Reading a nanobody interface on an SseB domain protein

The surface this nanobody covers spans a helix, strands and connecting loops of its target, an SseB protein N-terminal domain-containing protein from Pseudonocardiaceae. All structures and binding effects here come from computer prediction, not from laboratory measurement.

Target sequence, possibly a single domain: MAYVPATVVAEDVAFELRRTAEGGLALPAYSTLDDLVRCCGPRQRWVSVRTEGVAECARACGADVVLWDVALPEEAFR

Starting nanobody: QVQLQESGGGLVQAGGSLRLSCAVSGSSGKVGIMGWYRQAPGKQREFVASITSGGSTYYRDSVKGRFTISRDNAKNTVYLQMNSLKPEDTAVYYCNAELSREEPVALNEEYWGQGTQVTVSS

Here is the predicted structure of the unmutated complex.
Amino acid sequence: MAYVPATVVAEDVAFELRRTAEGGLALPAYSTLDDLVRCCGPRQRWVSVRTEGVAECARACGADVVLWDVALPEEAFR
Amino acid sequence: QVQLQESGGGLVQAGGSLRLSCAVSGSSGKVGIMGWYRQAPGKQREFVASITSGGSTYYRDSVKGRFTISRDNAKNTVYLQMNSLKPEDTAVYYCNAELSREEPVALNEEYWGQGTQVTVSS
Repeated sequence: MAYVPATVVAEDVAFELRRTAEGGLALPAYSTLDDLVRCCGPRQRWVSVRTEGVAECARACGADVVLWDVALPEEAFR
Repeated sequence: QVQLQESGGGLVQAGGSLRLSCAVSGSSGKVGIMGWYRQAPGKQREFVASITSGGSTYYRDSVKGRFTISRDNAKNTVYLQMNSLKPEDTAVYYCNAELSREEPVALNEEYWGQGTQVTVSS
């Protein structure tokens, strides 16, 4: 399983994308809940998906890349 | 029906100790994260500590070294050992549990206890 940051927008689940340094969009994904909480804080909402399905999630939401286990700055924690 | 049952609150003198417990019952999903938040009168609810099913722990800075969170995965129970208590720790303490859903494309489910009062007298 992979853990993907998500929220609700207009009653639908939406992945929380990030801007890359190159100006594109990244889908953050985490290998364990431990990594999710370490990287995004204890209040981060998520969706559990099969690891092999993460690339499809990225394509479906228009992300250019998947970023695995990348930390937010602590000031960006929810 | 998911229910969270807190216990262990009470009145204690500064420097004393208390141990809070919270049991999760009725869950149909895995309890991924359990934790404790607190709210003092007139203040916003604030994070205290959390623990993942994998055992990773996270603490608010002001409680590091004094509070210890632990869990018993077989009992779906989280504990907060509170040592060296200060009057500033006085608050209602709320248990929190976050469950992963087994169905795809679904947000984690968040559940809260009713709260247990902790009062630290000087």

Residues are numbered sequentially along each chain, not by an antibody scheme. Swaps are always in the binder, and each candidate is built from and compared with the reference, the best design so far.

1. What does S100T in CDR3 do? Result: The swap is predicted to be harmless, and the reference stands. Threonine keeps a hydroxyl and, like serine, hydrogen-bonds to target W46. Its extra methyl group finds no new partner.

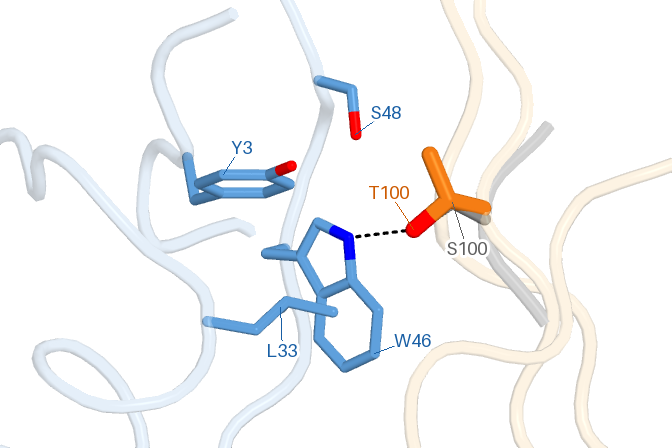
S100T is shown with target Y3, L33, W46 and S48, with the old side chain gray, the new one orange and target residues blue. These views use one predicted model apiece and draw its polar contacts as dashes; the text follows the consensus of the predictions, so the two can differ.

2. How do R101E and A106I fare together in CDR3? Result: The modelled interaction gets weaker, so both are dropped. R101 only grazes target S48, and A106 grazes target W46, V47 and S48. The candidate has no reliable placement, leaving it unclear whether reversed charge or added bulk is responsible.

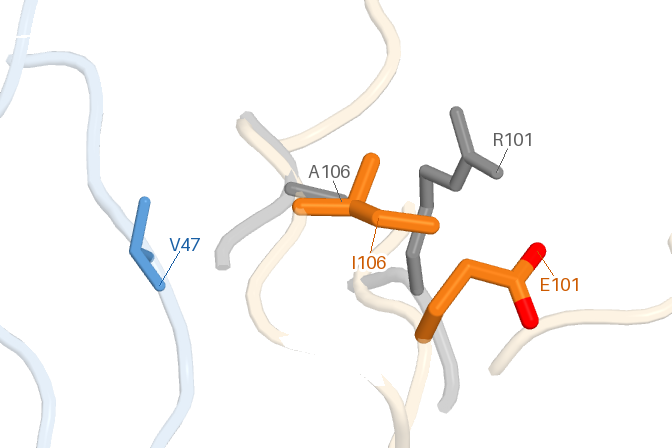
R101E and A106I are shown with target V47.

3. What follows from G54I in CDR2? Result: It is predicted to be harmful and is not kept. Isoleucine rests against target D34, which glycine hardly reaches, and binder E110 gains a salt bridge to target R45. However, binder T52 loses target V37. A greasy group beside an acid may be poor compensation.

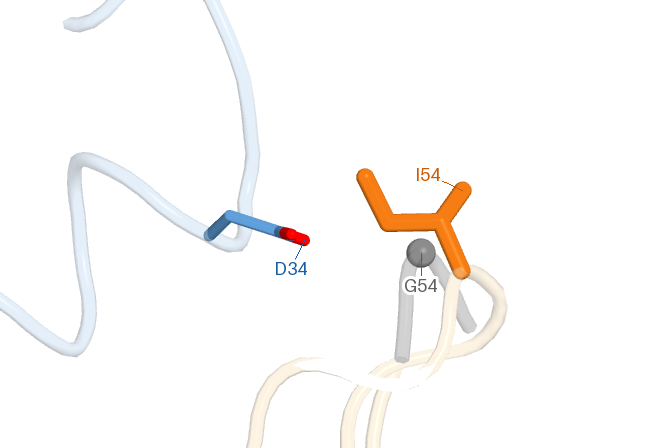
G54I is shown with target D34.

4. Does P104I in CDR3 matter? Result: The modelled interaction holds level, and the reference stays. Proline has no lasting target contact, and isoleucine merely brushes target S48. Binder E102 picks up target M1 while binder L107 loses target T7, apparently an even trade.

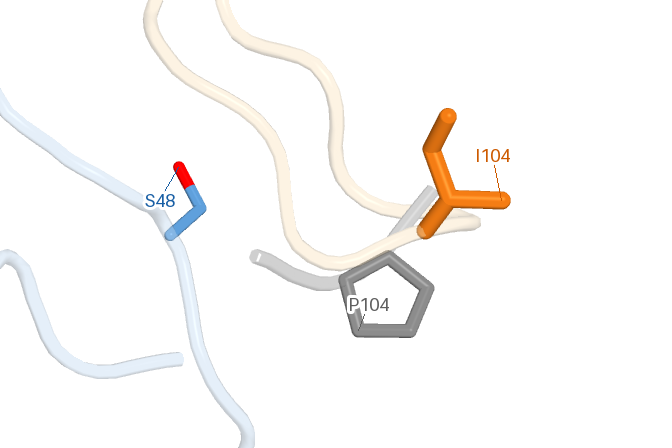
P104I is shown with target S48.

5. What happens with T52Y in CDR2 plus A106V in CDR3? Result: The modelled interaction gets much weaker, and neither is retained. T52 hydrogen-bonds to target D34 and lies against target D34 and V37, whereas A106 makes only glancing contact. No dependable complex emerges. Tyrosine may crowd the helix, but valine could also contribute.

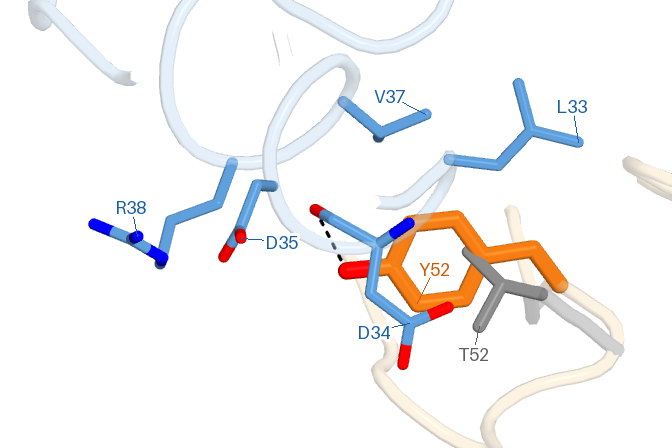
T52Y is shown with target D34, V37 and their neighbors.

6. How does CDR3 respond to L107F with N108G? Result: The pair is predicted to be very harmful and is discarded. L107 nestles against target A6, T7, V13 and R45, while N108 hydrogen-bonds to target R45 and the backbone of target W46. The candidate's position is uncertain. Either a bulky ring or a floppier backbone could disturb this stretch.

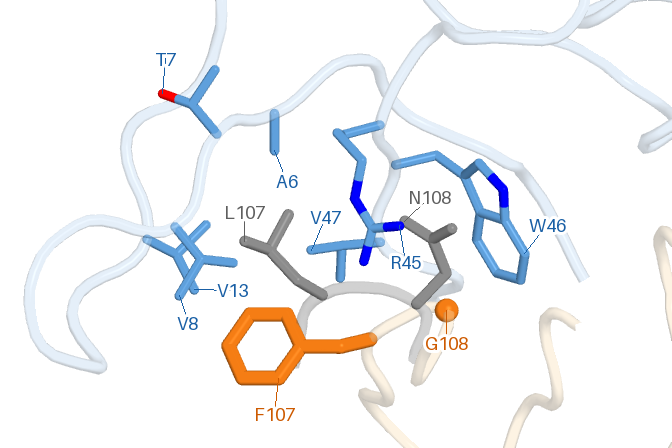
L107F and N108G are shown with target V13, R45, W46 and nearby residues.

7. What about S100A with V105G, both in CDR3? Result: Together they are predicted to be harmless, leaving the reference as it is. Alanine gives up the hydrogen bond to target W46. Glycine replaces valine's faint touch on target V47 with a backbone hydrogen bond to target S48. The effects may cancel, or both may be minor.

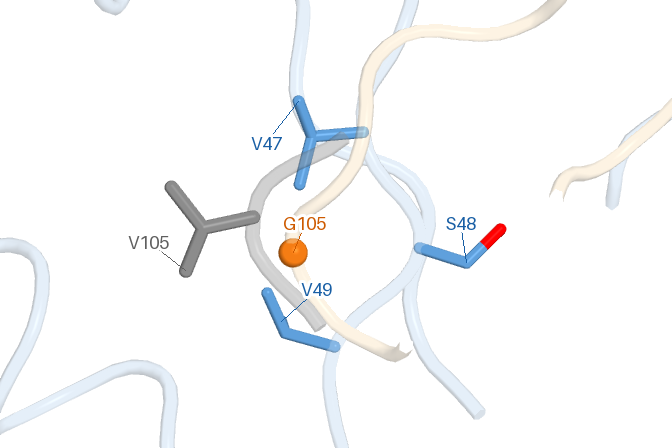
V105G is shown with target V47, S48 and V49.

8. What comes of I33W in CDR1 with E102G in CDR3? Result: A far weaker modelled interaction rules the pair out. I33 sits against hydrophobic target V37 and W46, while E102 has no regular partner. The candidate cannot be placed with confidence. Tryptophan may be too large, though the glycine's effect cannot be separated.

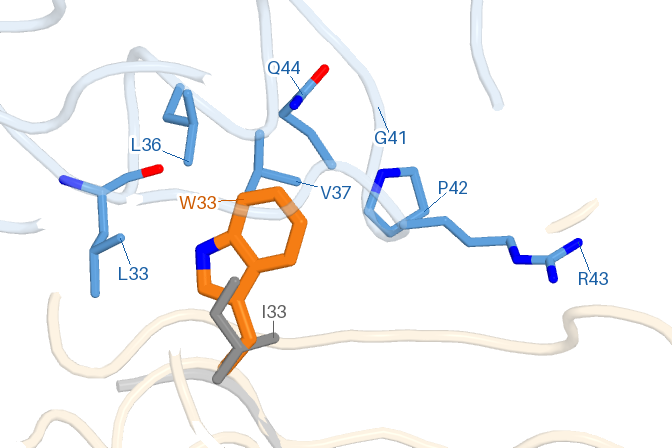
I33W, laid onto the earlier design's pose, is shown with target L33, V37, P42 and their neighbors.

9. How does L107W fare in CDR3? Result: This swap is predicted to be severely harmful and is rejected. Leucine's contacts with target A6, T7, V13 and R45 give way to an unsettled complex. As the only change, tryptophan suggests that this site lacks room for a large ring.

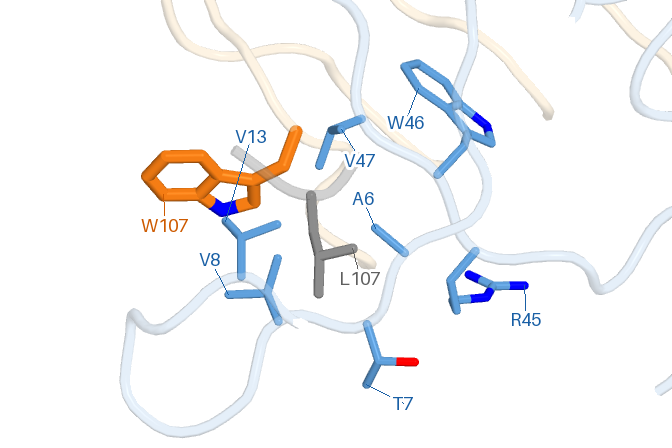
L107W is shown with target A6, T7, V13, R45 and nearby residues.

10. What do S100R and R101K do in CDR3? Result: The modelled interaction gets much weaker, so the reference remains. The starting residues hydrogen-bond to target W46 and skim target S48, respectively; their replacements yield no trustworthy arrangement. Position 100 accepts the small residues tried, so arginine's length or charge is a plausible but unproven cause.

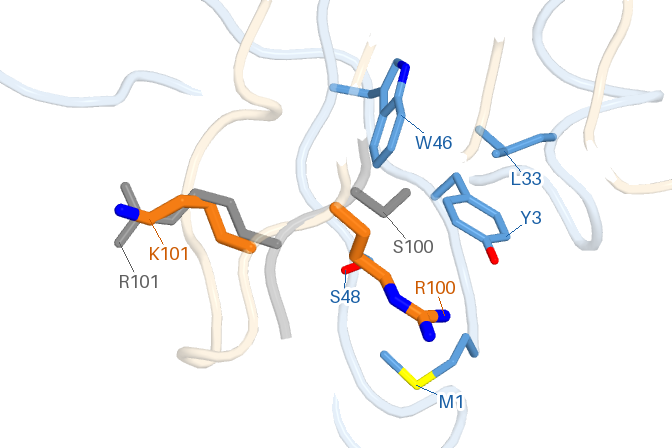
S100R and R101K are shown with target L33, W46, S48 and nearby residues.

11. What is the effect of G32Y in CDR1 with L107F in CDR3? Result: The combination is predicted to be strongly harmful and is set aside. G32 scarcely meets target L33, L107 has the contacts described above, and the new binding geometry is unresolved. Ring crowding at 107 would fit candidates 6 and 9, but Y32 may share the blame.

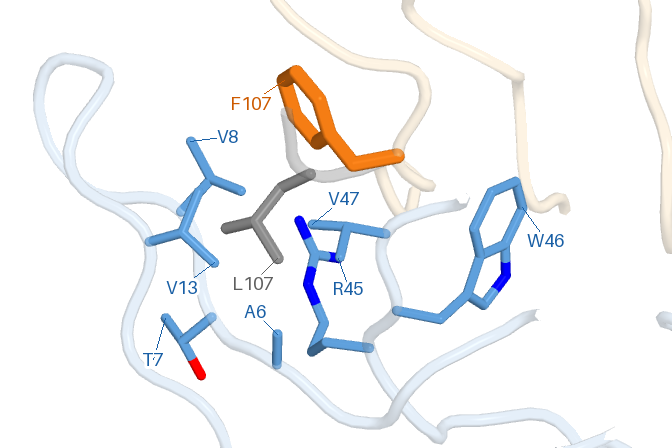
L107F is shown with target V13, R45, W46 and nearby residues.

12. How about G32N in CDR1 with S56L in CDR2? Result: The modelled interaction gets stronger, and this candidate becomes the reference. Asparagine reaches target L33 and W46. Leucine gives up serine's hydrogen bond to target D34 but lies across target D34, V37 and R38. Binder L107 adds target V8 and binder E110 adds target R45, while binder Y37 loses target R43. Broader helix coverage may explain the gain, though neither swap is tested alone.

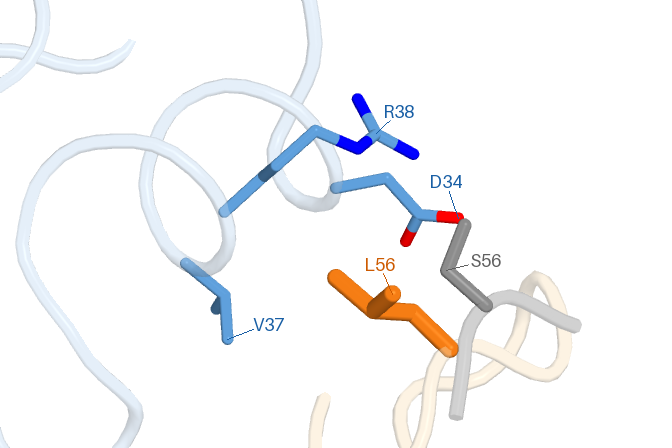
S56L is shown with target D34, V37 and R38.

13. What does N108S do in CDR3? Result: The modelled interaction gets weaker, and the reference is unchanged. Serine preserves the backbone hydrogen bonds with target R45 and W46 but loses asparagine's side-chain hold on that arginine, probably because it is shorter. Binder E98 gains a salt bridge to target R45, but binder L107 leaves target V8 and binder E110 leaves target R45.

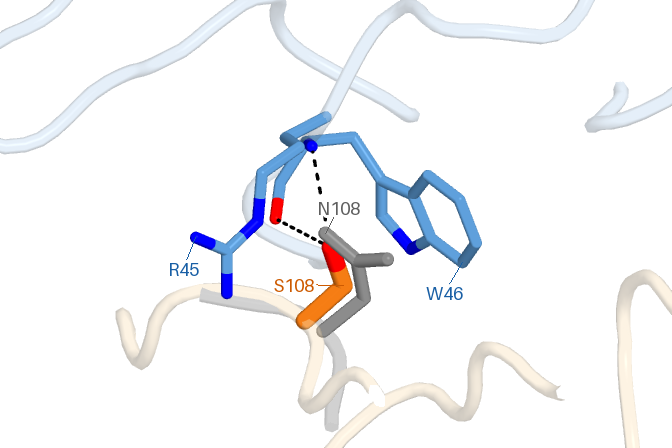
N108S is shown with target R45 and W46.

14. And if N108S comes with Y58I in CDR2? Result: The pair is predicted to be helpful, and both swaps enter the reference. S108 behaves as before. Tyrosine leans on target V37 and P42, while isoleucine only brushes the valine. Binder I33, Y37 and S50 gain target V37, R43 and P42, respectively, although binder S100 loses its hydrogen bonds and binder L107 loses target V8. Comparison with candidate 13 credits Y58I, which perhaps lets its neighbors settle closer.

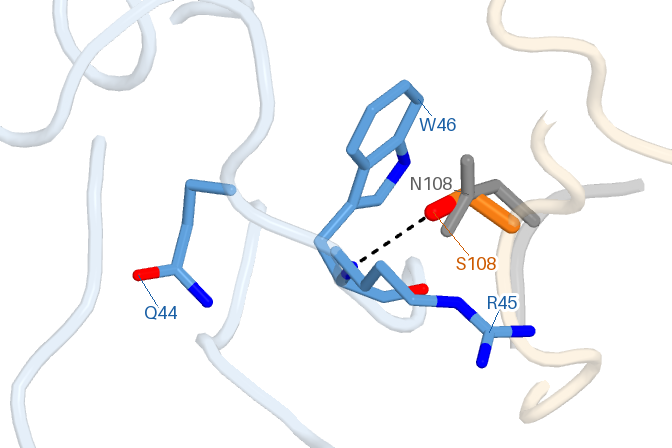
N108S is shown with target Q44, R45 and W46.

15. What follows from I58F in CDR2? Result: The modelled interaction gets far weaker, so isoleucine stays. Phenylalanine presses on target V37 and R38, touching more than isoleucine does. Contacts alone do not explain the decline, but together with the tyrosine result it suggests that rings suit this position poorly.

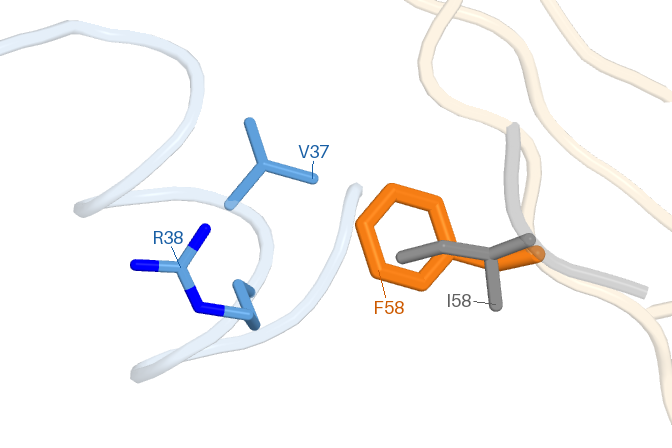
I58F is shown with target V37 and R38.

16. How does L107Q fare in CDR3? Result: It is predicted to be helpful and gives a new reference. Glutamine keeps target V47 and adds target V8, releasing target A6, T7, V13, R45 and W46. Binder P104 and V105 now meet target E11 and V13, respectively, and binder E98 hydrogen-bonds to target W46, which binder N32 leaves. A slender, flexible side chain may let the loop reseat in a way that rings cannot.

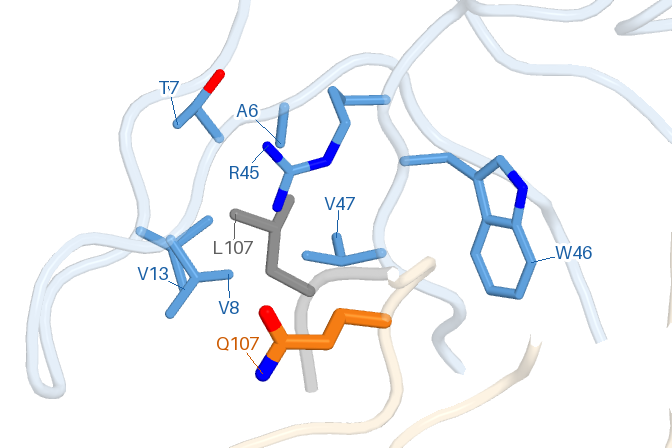
L107Q is shown with target V8, V13, V47 and nearby residues.

17. What happens with S50D in CDR2? Result: The swap is predicted to be very harmful and is not adopted. Aspartate still touches target P42, as serine does, but binder F47 loses that proline and binder I58 loses target V37. Placing a charge against this nonpolar patch is probably costly.

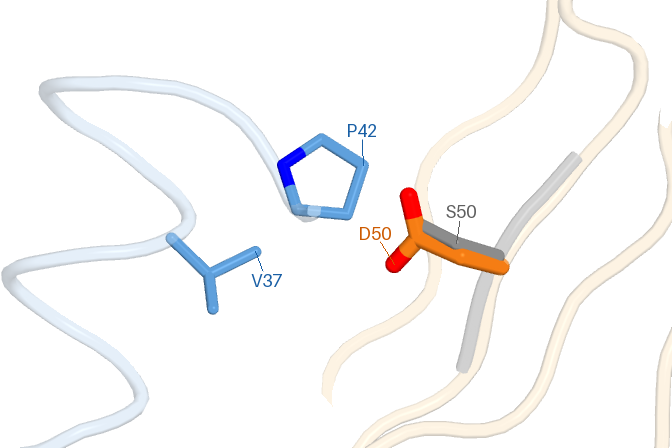
S50D is shown with target V37 and P42.

18. What does E110I do in CDR3? Result: The modelled interaction gets much weaker, and glutamate is retained. Its salt bridge to target R43 is replaced by isoleucine resting on target R45. Binder W112 also loses target R43, and binder I33 loses target P42. The charge pair likely helps anchor this loop of the target.

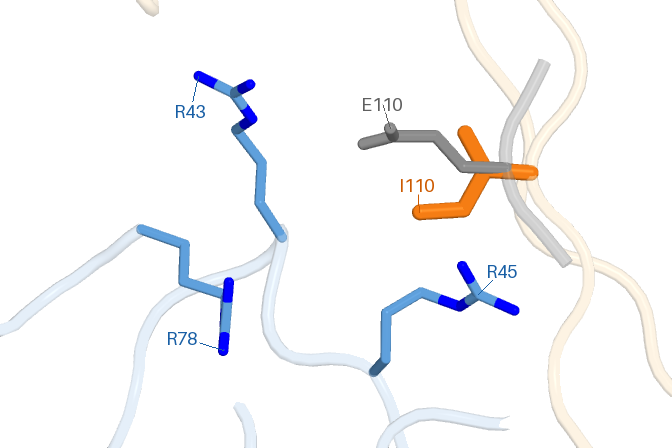
E110I is shown with target R43, R45 and R78.

The best design overall is candidate 16, carrying G32N, S56L, Y58I, L107Q and N108S. Its modelled interaction is much stronger than the start's, and its interface is confidently predicted.

Final nanobody: QVQLQESGGGLVQAGGSLRLSCAVSGSSGKVNIMGWYRQAPGKQREFVASITSGGLTIYRDSVKGRFTISRDNAKNTVYLQMNSLKPEDTAVYYCNAELSREEPVAQSEEYWGQGTQVTVSS

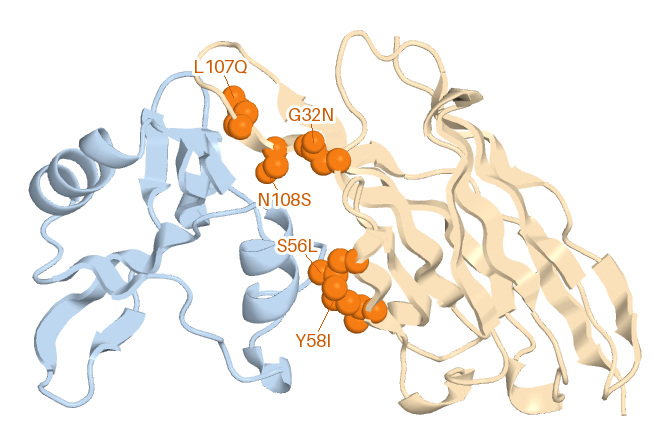
The final complex shows the target in pale blue, the binder in pale orange and side chains that differ from the start as orange spheres.

Along the target's helix, from L33 to R38, the predictions favor moderately sized binder side chains: N32, I33, L56 and I58, with T52 hydrogen-bonding to target D34. Target P42 suits uncharged neighbors such as binder F47 and S50. Target R43 calls for an acid at binder position 110, supported by binder Y37 and W112.

On the strand, target W46 and S48 take backbone hydrogen bonds from binder S108 and A106, and binder E98 also bonds to that tryptophan. Serine at 108 is part of a predicted gain only alongside I58. Binder P104, V105 and a slim Q107 cover target V8, E11, V13 and V47.

The predictions argue against rings at binder positions 58 and 107, isoleucine at 54, aspartate at 50 and a hydrophobic replacement for E110. Large residues at 32, 33, 52 and 100 are also suspect, though each appears only alongside another swap.